# Design review: an antibody Fv against a bacterial XRE family transcriptional regulator

Target, the XRE family transcriptional regulator: MIIGYSEDDIPFQSRITYPMIRWIRLSKNLTQEQFGQACRIDQSVLTRIETGEIDLSLNYESRILKGCKRLNISDHTIQSIKELVQQTGE

Starting Fv, numbered sequentially along each chain: VH: QVQLVQSGAEVKKPGASVKVSCKASGYSLTYQKVNWMRQAPGQGLEWMGWILPFNGLITYADKFQGRVTFTLDTSISTAYMELSRLRSDDTAVYYCARGDPSTSYGFLVYWGQGTLVTVSS VL: DVVMTQSPLSLPVTLGQPASISCRSSQSLLDGDGSNNLHWYLQKPGQSPQLLIYLASNRASGVPDRFSGSGSGTDFTLKISRVEAEDVGVYYCMQDLYSPRTFGQGTKLEIK

Modelled complex:
Amino acid sequence: MIIGYSEDDIPFQSRITYPMIRWIRLSKNLTQEQFGQACRIDQSVLTRIETGEIDLSLNYESRILKGCKRLNISDHTIQSIKELVQQTGE
Amino acid sequence: QVQLVQSGAEVKKPGASVKVSCKASGYSLTYQKVNWMRQAPGQGLEWMGWILPFNGLITYADKFQGRVTFTLDTSISTAYMELSRLRSDDTAVYYCARGDPSTSYGFLVYWGQGTLVTVSS
Amino acid sequence: DVVMTQSPLSLPVTLGQPASISCRSSQSLLDGDGSNNLHWYLQKPGQSPQLLIYLASNRASGVPDRFSGSGSGTDFTLKISRVEAEDVGVYYCMQDLYSPRTFGQGTKLEIK
């Protein structure tokens, strides 16, 4: 057995990156307060995540993905936003 | 393929300033913090801070607060680090580094080749 | 500041033998999602640092499987199962949970 191997290896690529969050939120025309409520993230923390001040942890990513489910934001929509953000990073 | 290319070596006298550039190619600087580190000869790595091109947010390590300035020229995908009031113990290789745009984590994936700054009388 | 303490600082190793490097942090690097914000870098002679292990135990792309990372909280270990000549250099652990980001002092691995 390889020492230090984890069955739950953390993938290098994230499902969501911080530049995506504003676009995900605005896809439902929501304020940061409203989106924070859906994600169970305090508005002040969400603002700092959206700006890149705070790194987007797995915990916050999971909460945002769960919030997206509650808001009926599809995986297709999320993936489309991810591709756009990666391509237009200027 | 992401590359960070830094400006060339500099020789400076105590009391002067130095400005090191870090040009990104292969993707835009916009969403990844540009971190600056230094490494004195024969010593370990020391983090100096970061600048986030997306919105201009800056964090300086307290040790360098007041002497270091990070700036950007996003039109040429270039970040700059300026260190003022140089001392002989500022002699080091200076590195820029940043994460991968596909990840939300801040760990440093791409590093510049380093810029030797020598401060001597 | 979070202090990162590496042991040993000098590590002479015979080719083909295992090597182990310890990194201890002055504060827990385990965040609220259960991820350890500890990363390992290798700086080969004359080169810039390169990422080996991210989040304590995950190998970066292109890193051979003889490298493994383990540990949690405050105690972390980098292991090389069978040292090769290309593994020579200085190994650093780094934490990025707390500001300022801090590195260990480095462990210089040499072939003896």

All structures and binding changes described here were predicted by a computational model, and none was measured.

## Heavy-chain contacts with the target's loops

The H:Lys33Asn variant's predicted affinity for the target decreased sharply (H: and L: mark the binder's heavy and light chains, and target residues carry no prefix). In the starting design, this CDR-H1 lysine formed a salt bridge with Asp55 and a hydrogen bond to the backbone of Gly52. With asparagine there, the complex could not be modelled reliably. Being shorter and neutral, asparagine probably could not replace a positive charge held out toward the target's acidic loop. The starting design remained the template, meaning the best design so far and the basis for the next change.

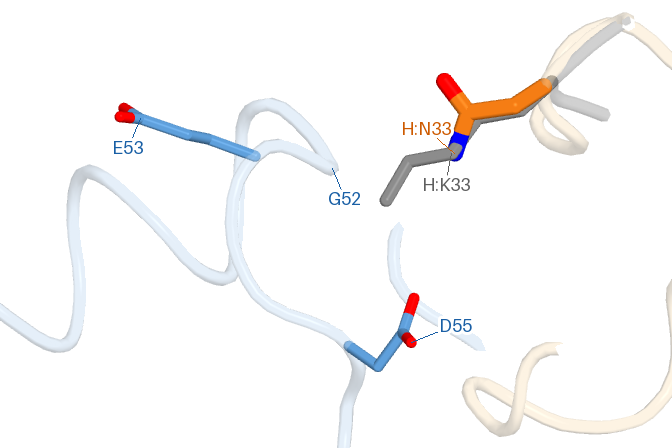
H:Lys33Asn is laid onto the earlier design's pose near target Gly52, Glu53 and Asp55, with the old side chain gray, the new one orange and target residues blue. These views use one predicted model apiece and draw its polar contacts as dashes; the description keeps to bonds found in a majority of the models.

With H:Phe107Arg installed, the Fv was predicted to be an inferior binder. The CDR-H3 phenylalanine had rested against Phe12, a target loop residue also contacted by H:Asp100, H:Val109 and L:Tyr54. The arginine variant gave no dependable structure, so its contacts were unknown. A likely cost was trading ring-to-ring packing for a charged group that is expensive to remove from water.

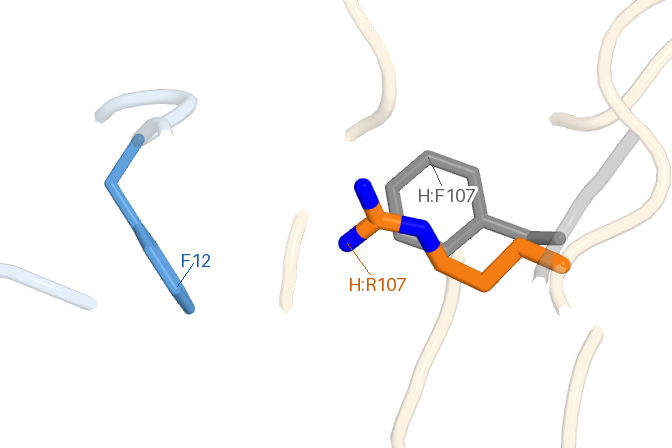
H:Phe107Arg is shown beside target Phe12.

## CDR-H2 and target Tyr18

For H:Phe54Asp, the prediction was better binding. The phenylalanine had only packed against Tyr18, which sits in a target helix, whereas aspartate kept that contact and added a hydrogen bond to it. A carboxylate is a good acceptor for a tyrosine hydroxyl, which plausibly explained the gain.

The binding pose also shifted. H:Ser104 gained a hydrogen bond to the Tyr18 backbone, the H:Tyr31 backbone lost its bond to Tyr18, and the CDR-H3 contacts around Ser14 rearranged, so the benefit may not have been wholly local. This variant became the template.

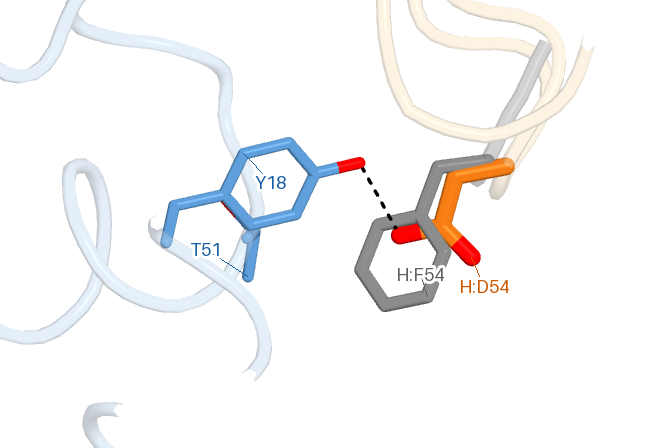
H:Phe54Asp is shown with target Tyr18 and Thr51, with the old binder laid onto the new pose.

The H:Asp54Tyr variant's computed affinity for the target decreased. Tyrosine lay against Tyr18 and reached Pro19 as well, but despite its hydroxyl it did not reproduce the aspartate's hydrogen bond. H:Ser104 also lost its packing against Tyr18. A well-placed polar bond appeared to be worth more here than broader contact.

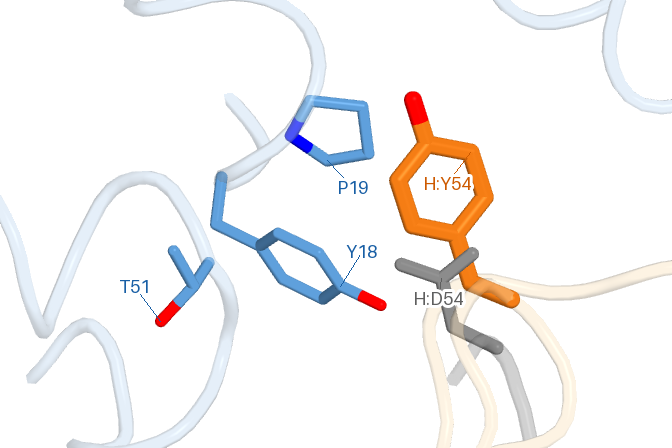
H:Asp54Tyr is shown among target Tyr18, Pro19 and Thr51.

With H:Asp54Met installed, the Fv was expected to be a far inferior binder. Methionine touched Tyr18 without hydrogen bonding to it, and the pose moved, restoring some contacts of the starting design. Phenylalanine, tyrosine and methionine had all offered packing alone, and all fell short of aspartate, which supported the hydrogen bond as the useful feature. The template kept H:Asp54.

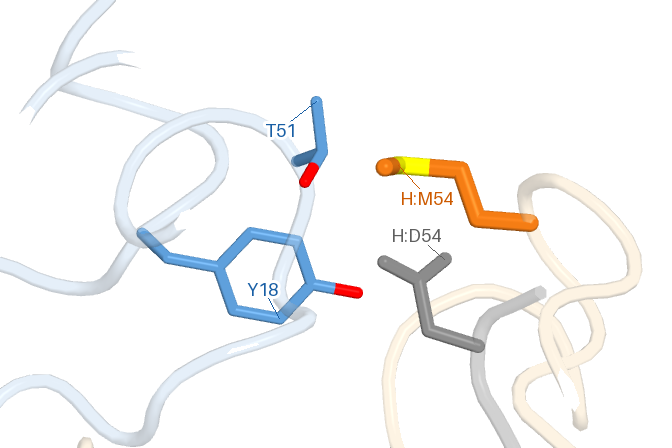
H:Asp54Met is shown next to target Tyr18 and Thr51.

## CDR-L3 and the base of CDR-H3

For L:Arg101Tyr, the call was much worse predicted binding. This CDR-L3 arginine had formed a salt bridge with Asp55, the same carboxylate engaged by H:Lys33. The tyrosine variant could not be placed on the target with confidence. Since a neutral replacement for either basic residue was very costly, Asp55 seemed to need positive partners from both chains.

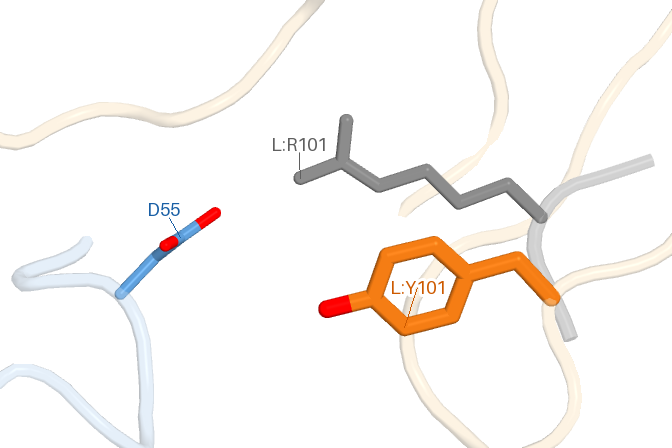
L:Arg101Tyr is shown beside target Asp55.

The H:Val109Ala variant's modelled affinity for the target decreased. Valine, near the end of CDR-H3, had packed against Phe12, while alanine only grazed that ring and Ile3. Contacts around Ser14 were also reshuffled. Removing the valine's methyl groups probably left Phe12 less well enclosed, suggesting that a side chain here needed enough bulk as well as nonpolar character.

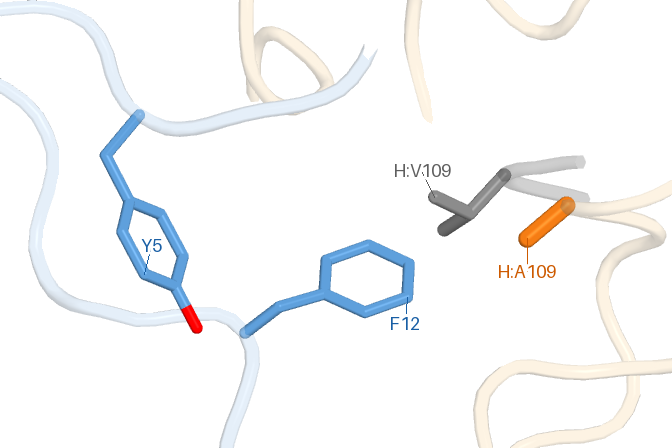
H:Val109Ala is shown with target Tyr5 and Phe12.

## CDR-L1 and the helix at target Asn59

With L:Asp33Gln installed, the Fv was predicted to be a weaker binder. In the template, the aspartate lay against Asn59. Glutamine kept that contact and extended to Ser62, while H:Tyr105 gained contact with Ser57. These added contacts did not explain the decline, and the aspartate was retained.

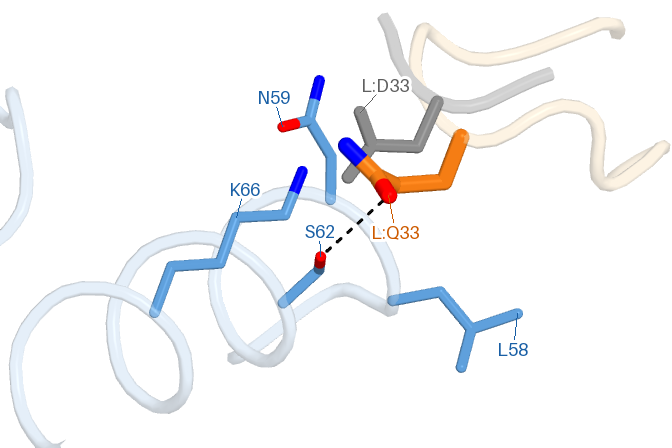
L:Asp33Gln is shown near target Leu58, Asn59, Ser62 and Lys66.

For L:Asp31Glu, the computed verdict was better binding. Aspartate had scarcely reached Ser57, but glutamate hydrogen bonded to Ser57 and Asn59 and packed against the latter. The charge was unchanged, so the likely advantage was reach, with an extra methylene bringing the carboxylate to the polar groups where the target's loop enters a helix. H:Tyr105 again picked up Ser57, but it had done so in the weaker L:Asp33Gln variant too, making that a less convincing cause. L:Glu31 joined H:Asp54 in the template.

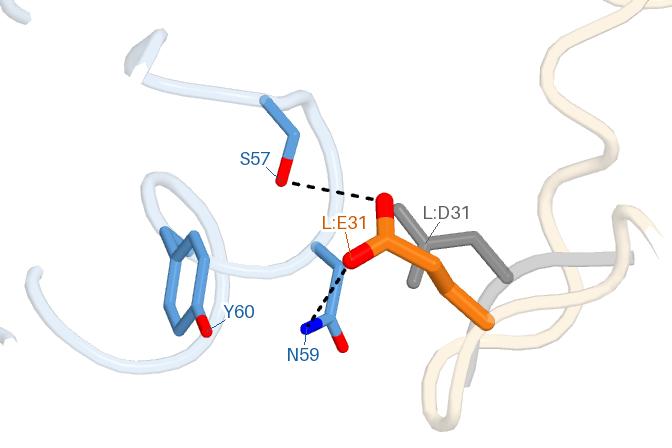
L:Asp31Glu is shown with target Ser57, Asn59 and Tyr60.

## CDR-H1 and the middle of CDR-H3

The H:Tyr31Ile variant's predicted affinity for the target fell steeply. The CDR-H1 tyrosine had spanned Tyr18, Pro19 and Gly89, near the end of the target chain. Isoleucine kept Tyr18 and Pro19 and added Thr17, but it no longer reached Gly89, and the hydrogen bond from H:Ser28 to the Gly89 backbone also disappeared. A shorter, branched side chain apparently could not bridge these separate stretches of the target as the ring had.

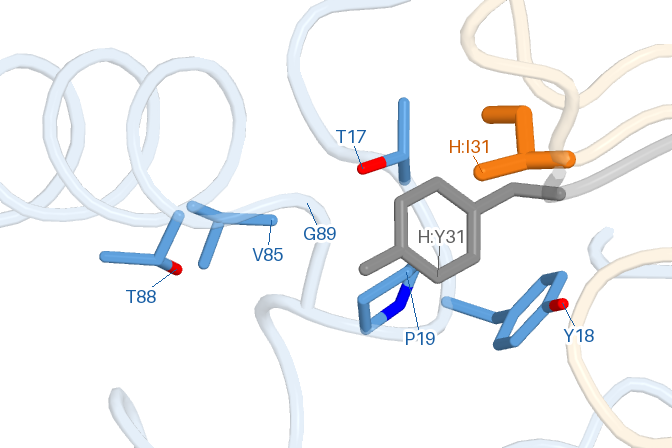
H:Tyr31Ile is shown among target Thr17, Tyr18, Pro19 and Gly89.

With H:Tyr27Pro installed, the Fv was modelled as a roughly equivalent binder. Neither residue at this CDR-H1 position made steady contact with the target. The pose nevertheless shifted, with CDR-H3 exchanging contacts around Ser14 and L:Tyr54 gaining a hydrogen bond to the Ile10 backbone. Such rearrangements could evidently occur with little net effect, which argued against reading much into any one of them. The change was not carried forward.

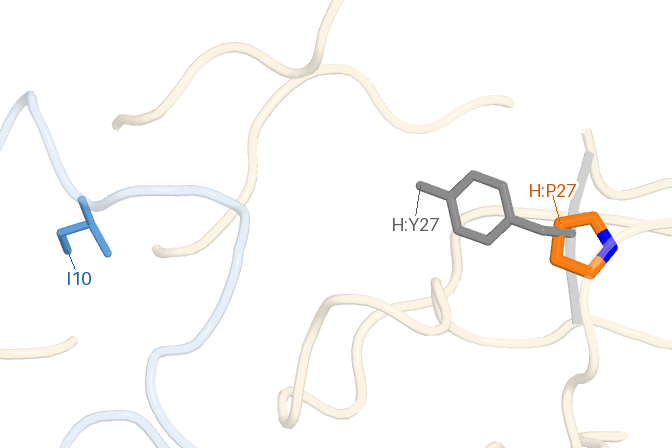
H:Tyr27Pro is shown with target Ile10.

For H:Thr103Leu, the prediction was far worse binding. In the template, this CDR-H3 threonine sat against Ser14, whereas leucine lay against Ile10 and Phe12. Its neighbour H:Ser104 gained hydrogen bonds to Ser14 but lost its contact with Thr17 and its bond to the Tyr18 backbone. The new hydrophobic contacts did not compensate for losing threonine, perhaps because a small, polar, beta-branched residue suited the shape of this loop.

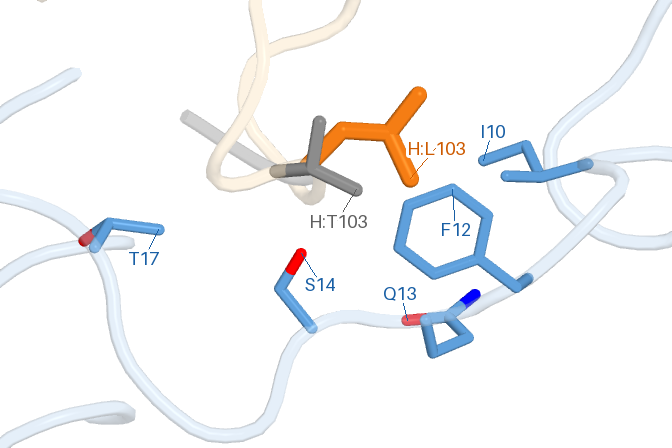
H:Thr103Leu is shown near target Ile10, Phe12, Ser14 and Thr17.

The H:Tyr31Ala variant's expected affinity for the target decreased greatly. No trustworthy model of the complex emerged, but a methyl group could hardly have covered the surface that tyrosine occupied across Tyr18, Pro19 and Gly89. Together with the isoleucine result, this pointed to a need for a large side chain, probably an aromatic one.

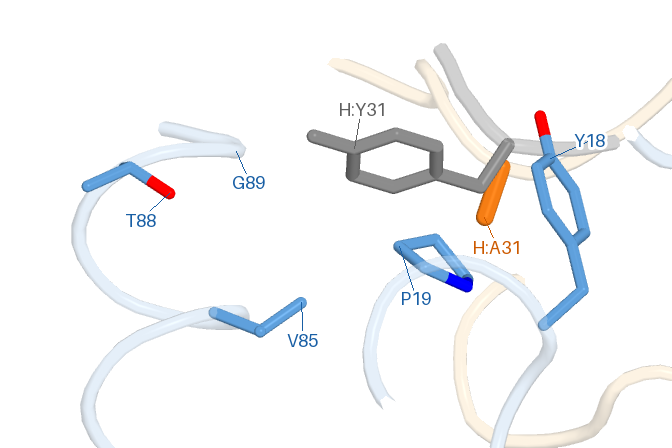
H:Tyr31Ala is shown with target Tyr18, Pro19, Val85, Thr88 and Gly89.

With H:Thr103Trp installed, the Fv was predicted to be a much poorer binder. Tryptophan left Ser14 and spread over Ile10, Phe12 and Gln13, while L:Gln50 and L:Leu52 came into contact with Ile3. As with leucine, the H:Ser102 backbone lost its hydrogen bond to Ser14, and H:Ser104 lost its bond to the Tyr18 backbone. Both larger hydrophobic residues had now fared badly, suggesting that bulk here disturbed the fit of CDR-H3. The template kept threonine.

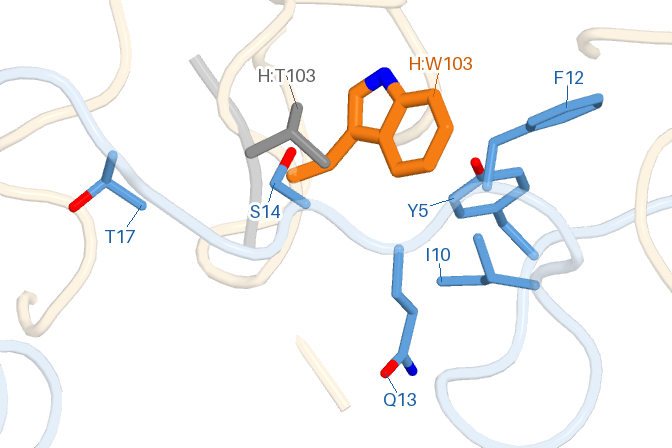
H:Thr103Trp is shown among target Ile10, Phe12, Gln13 and Ser14.

## CDR-L1 and target Leu58

For L:Gly34Ile, the call was better predicted binding. Glycine had made no lasting contact with the target, while isoleucine packed against Leu58 in the target helix. Covering that leucine with another aliphatic side chain was the likeliest source of the gain, and it required giving up no existing side chain.

The pose shifted as well. H:Ser102 and H:Ser104 gained hydrogen bonds with Ser14, while H:Thr103 left Ser14 and H:Ser104 lost its bond to the Tyr18 backbone. Because these losses were tolerated here, they were unlikely to explain the H:Thr103 results by themselves. This variant became the template.

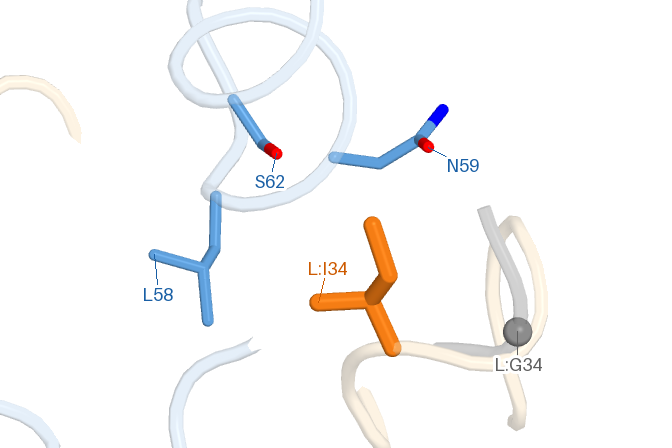
L:Gly34Ile is shown beside target Leu58, Asn59 and Ser62.

## The interface as a whole

The best design carried H:Phe54Asp, L:Asp31Glu and L:Gly34Ile. It was predicted to bind far better than the starting Fv, and its interface was modelled with confidence.

Final Fv: VH: QVQLVQSGAEVKKPGASVKVSCKASGYSLTYQKVNWMRQAPGQGLEWMGWILPDNGLITYADKFQGRVTFTLDTSISTAYMELSRLRSDDTAVYYCARGDPSTSYGFLVYWGQGTLVTVSS VL: DVVMTQSPLSLPVTLGQPASISCRSSQSLLEGDISNNLHWYLQKPGQSPQLLIYLASNRASGVPDRFSGSGSGTDFTLKISRVEAEDVGVYYCMQDLYSPRTFGQGTKLEIK

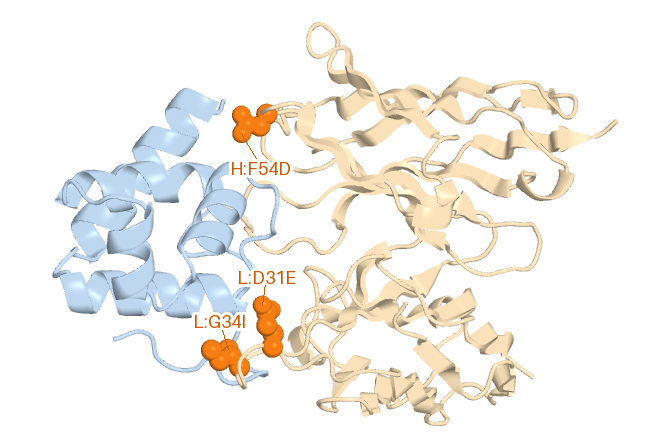
The whole final complex is shown with the target pale blue, the binder pale orange and the side chains that differ from the start as orange spheres.

The predictions favored preserving three anchors. At Asp55, they preferred the long, positive side chains of H:Lys33 and L:Arg101. Around Phe12, they preferred nonpolar packing from H:Phe107 and H:Val109. Across Tyr18, Pro19 and Gly89, they preferred the aromatic span of H:Tyr31. Hydrogen bonds from H:Ser102 and H:Ser104 to Ser14, and from L:Tyr54 to the Ile10 and Phe12 backbone, also featured in the final model, although those positions were never varied.

Around these anchors, the predictions favored side chains matched to their partners in length and chemistry: a short hydrogen-bond acceptor at H:54 for Tyr18, a longer carboxylate at L:31 for Ser57 and Asn59, and an aliphatic group at L:34 for Leu58. They disfavored neutralizing either partner of Asp55, putting arginine at H:107, shrinking H:31 or H:109, relying on packing alone at H:54, replacing L:Asp33 with glutamine, and substituting a bulky hydrophobic residue for H:Thr103. Touching more of the target was not enough by itself to improve predicted binding.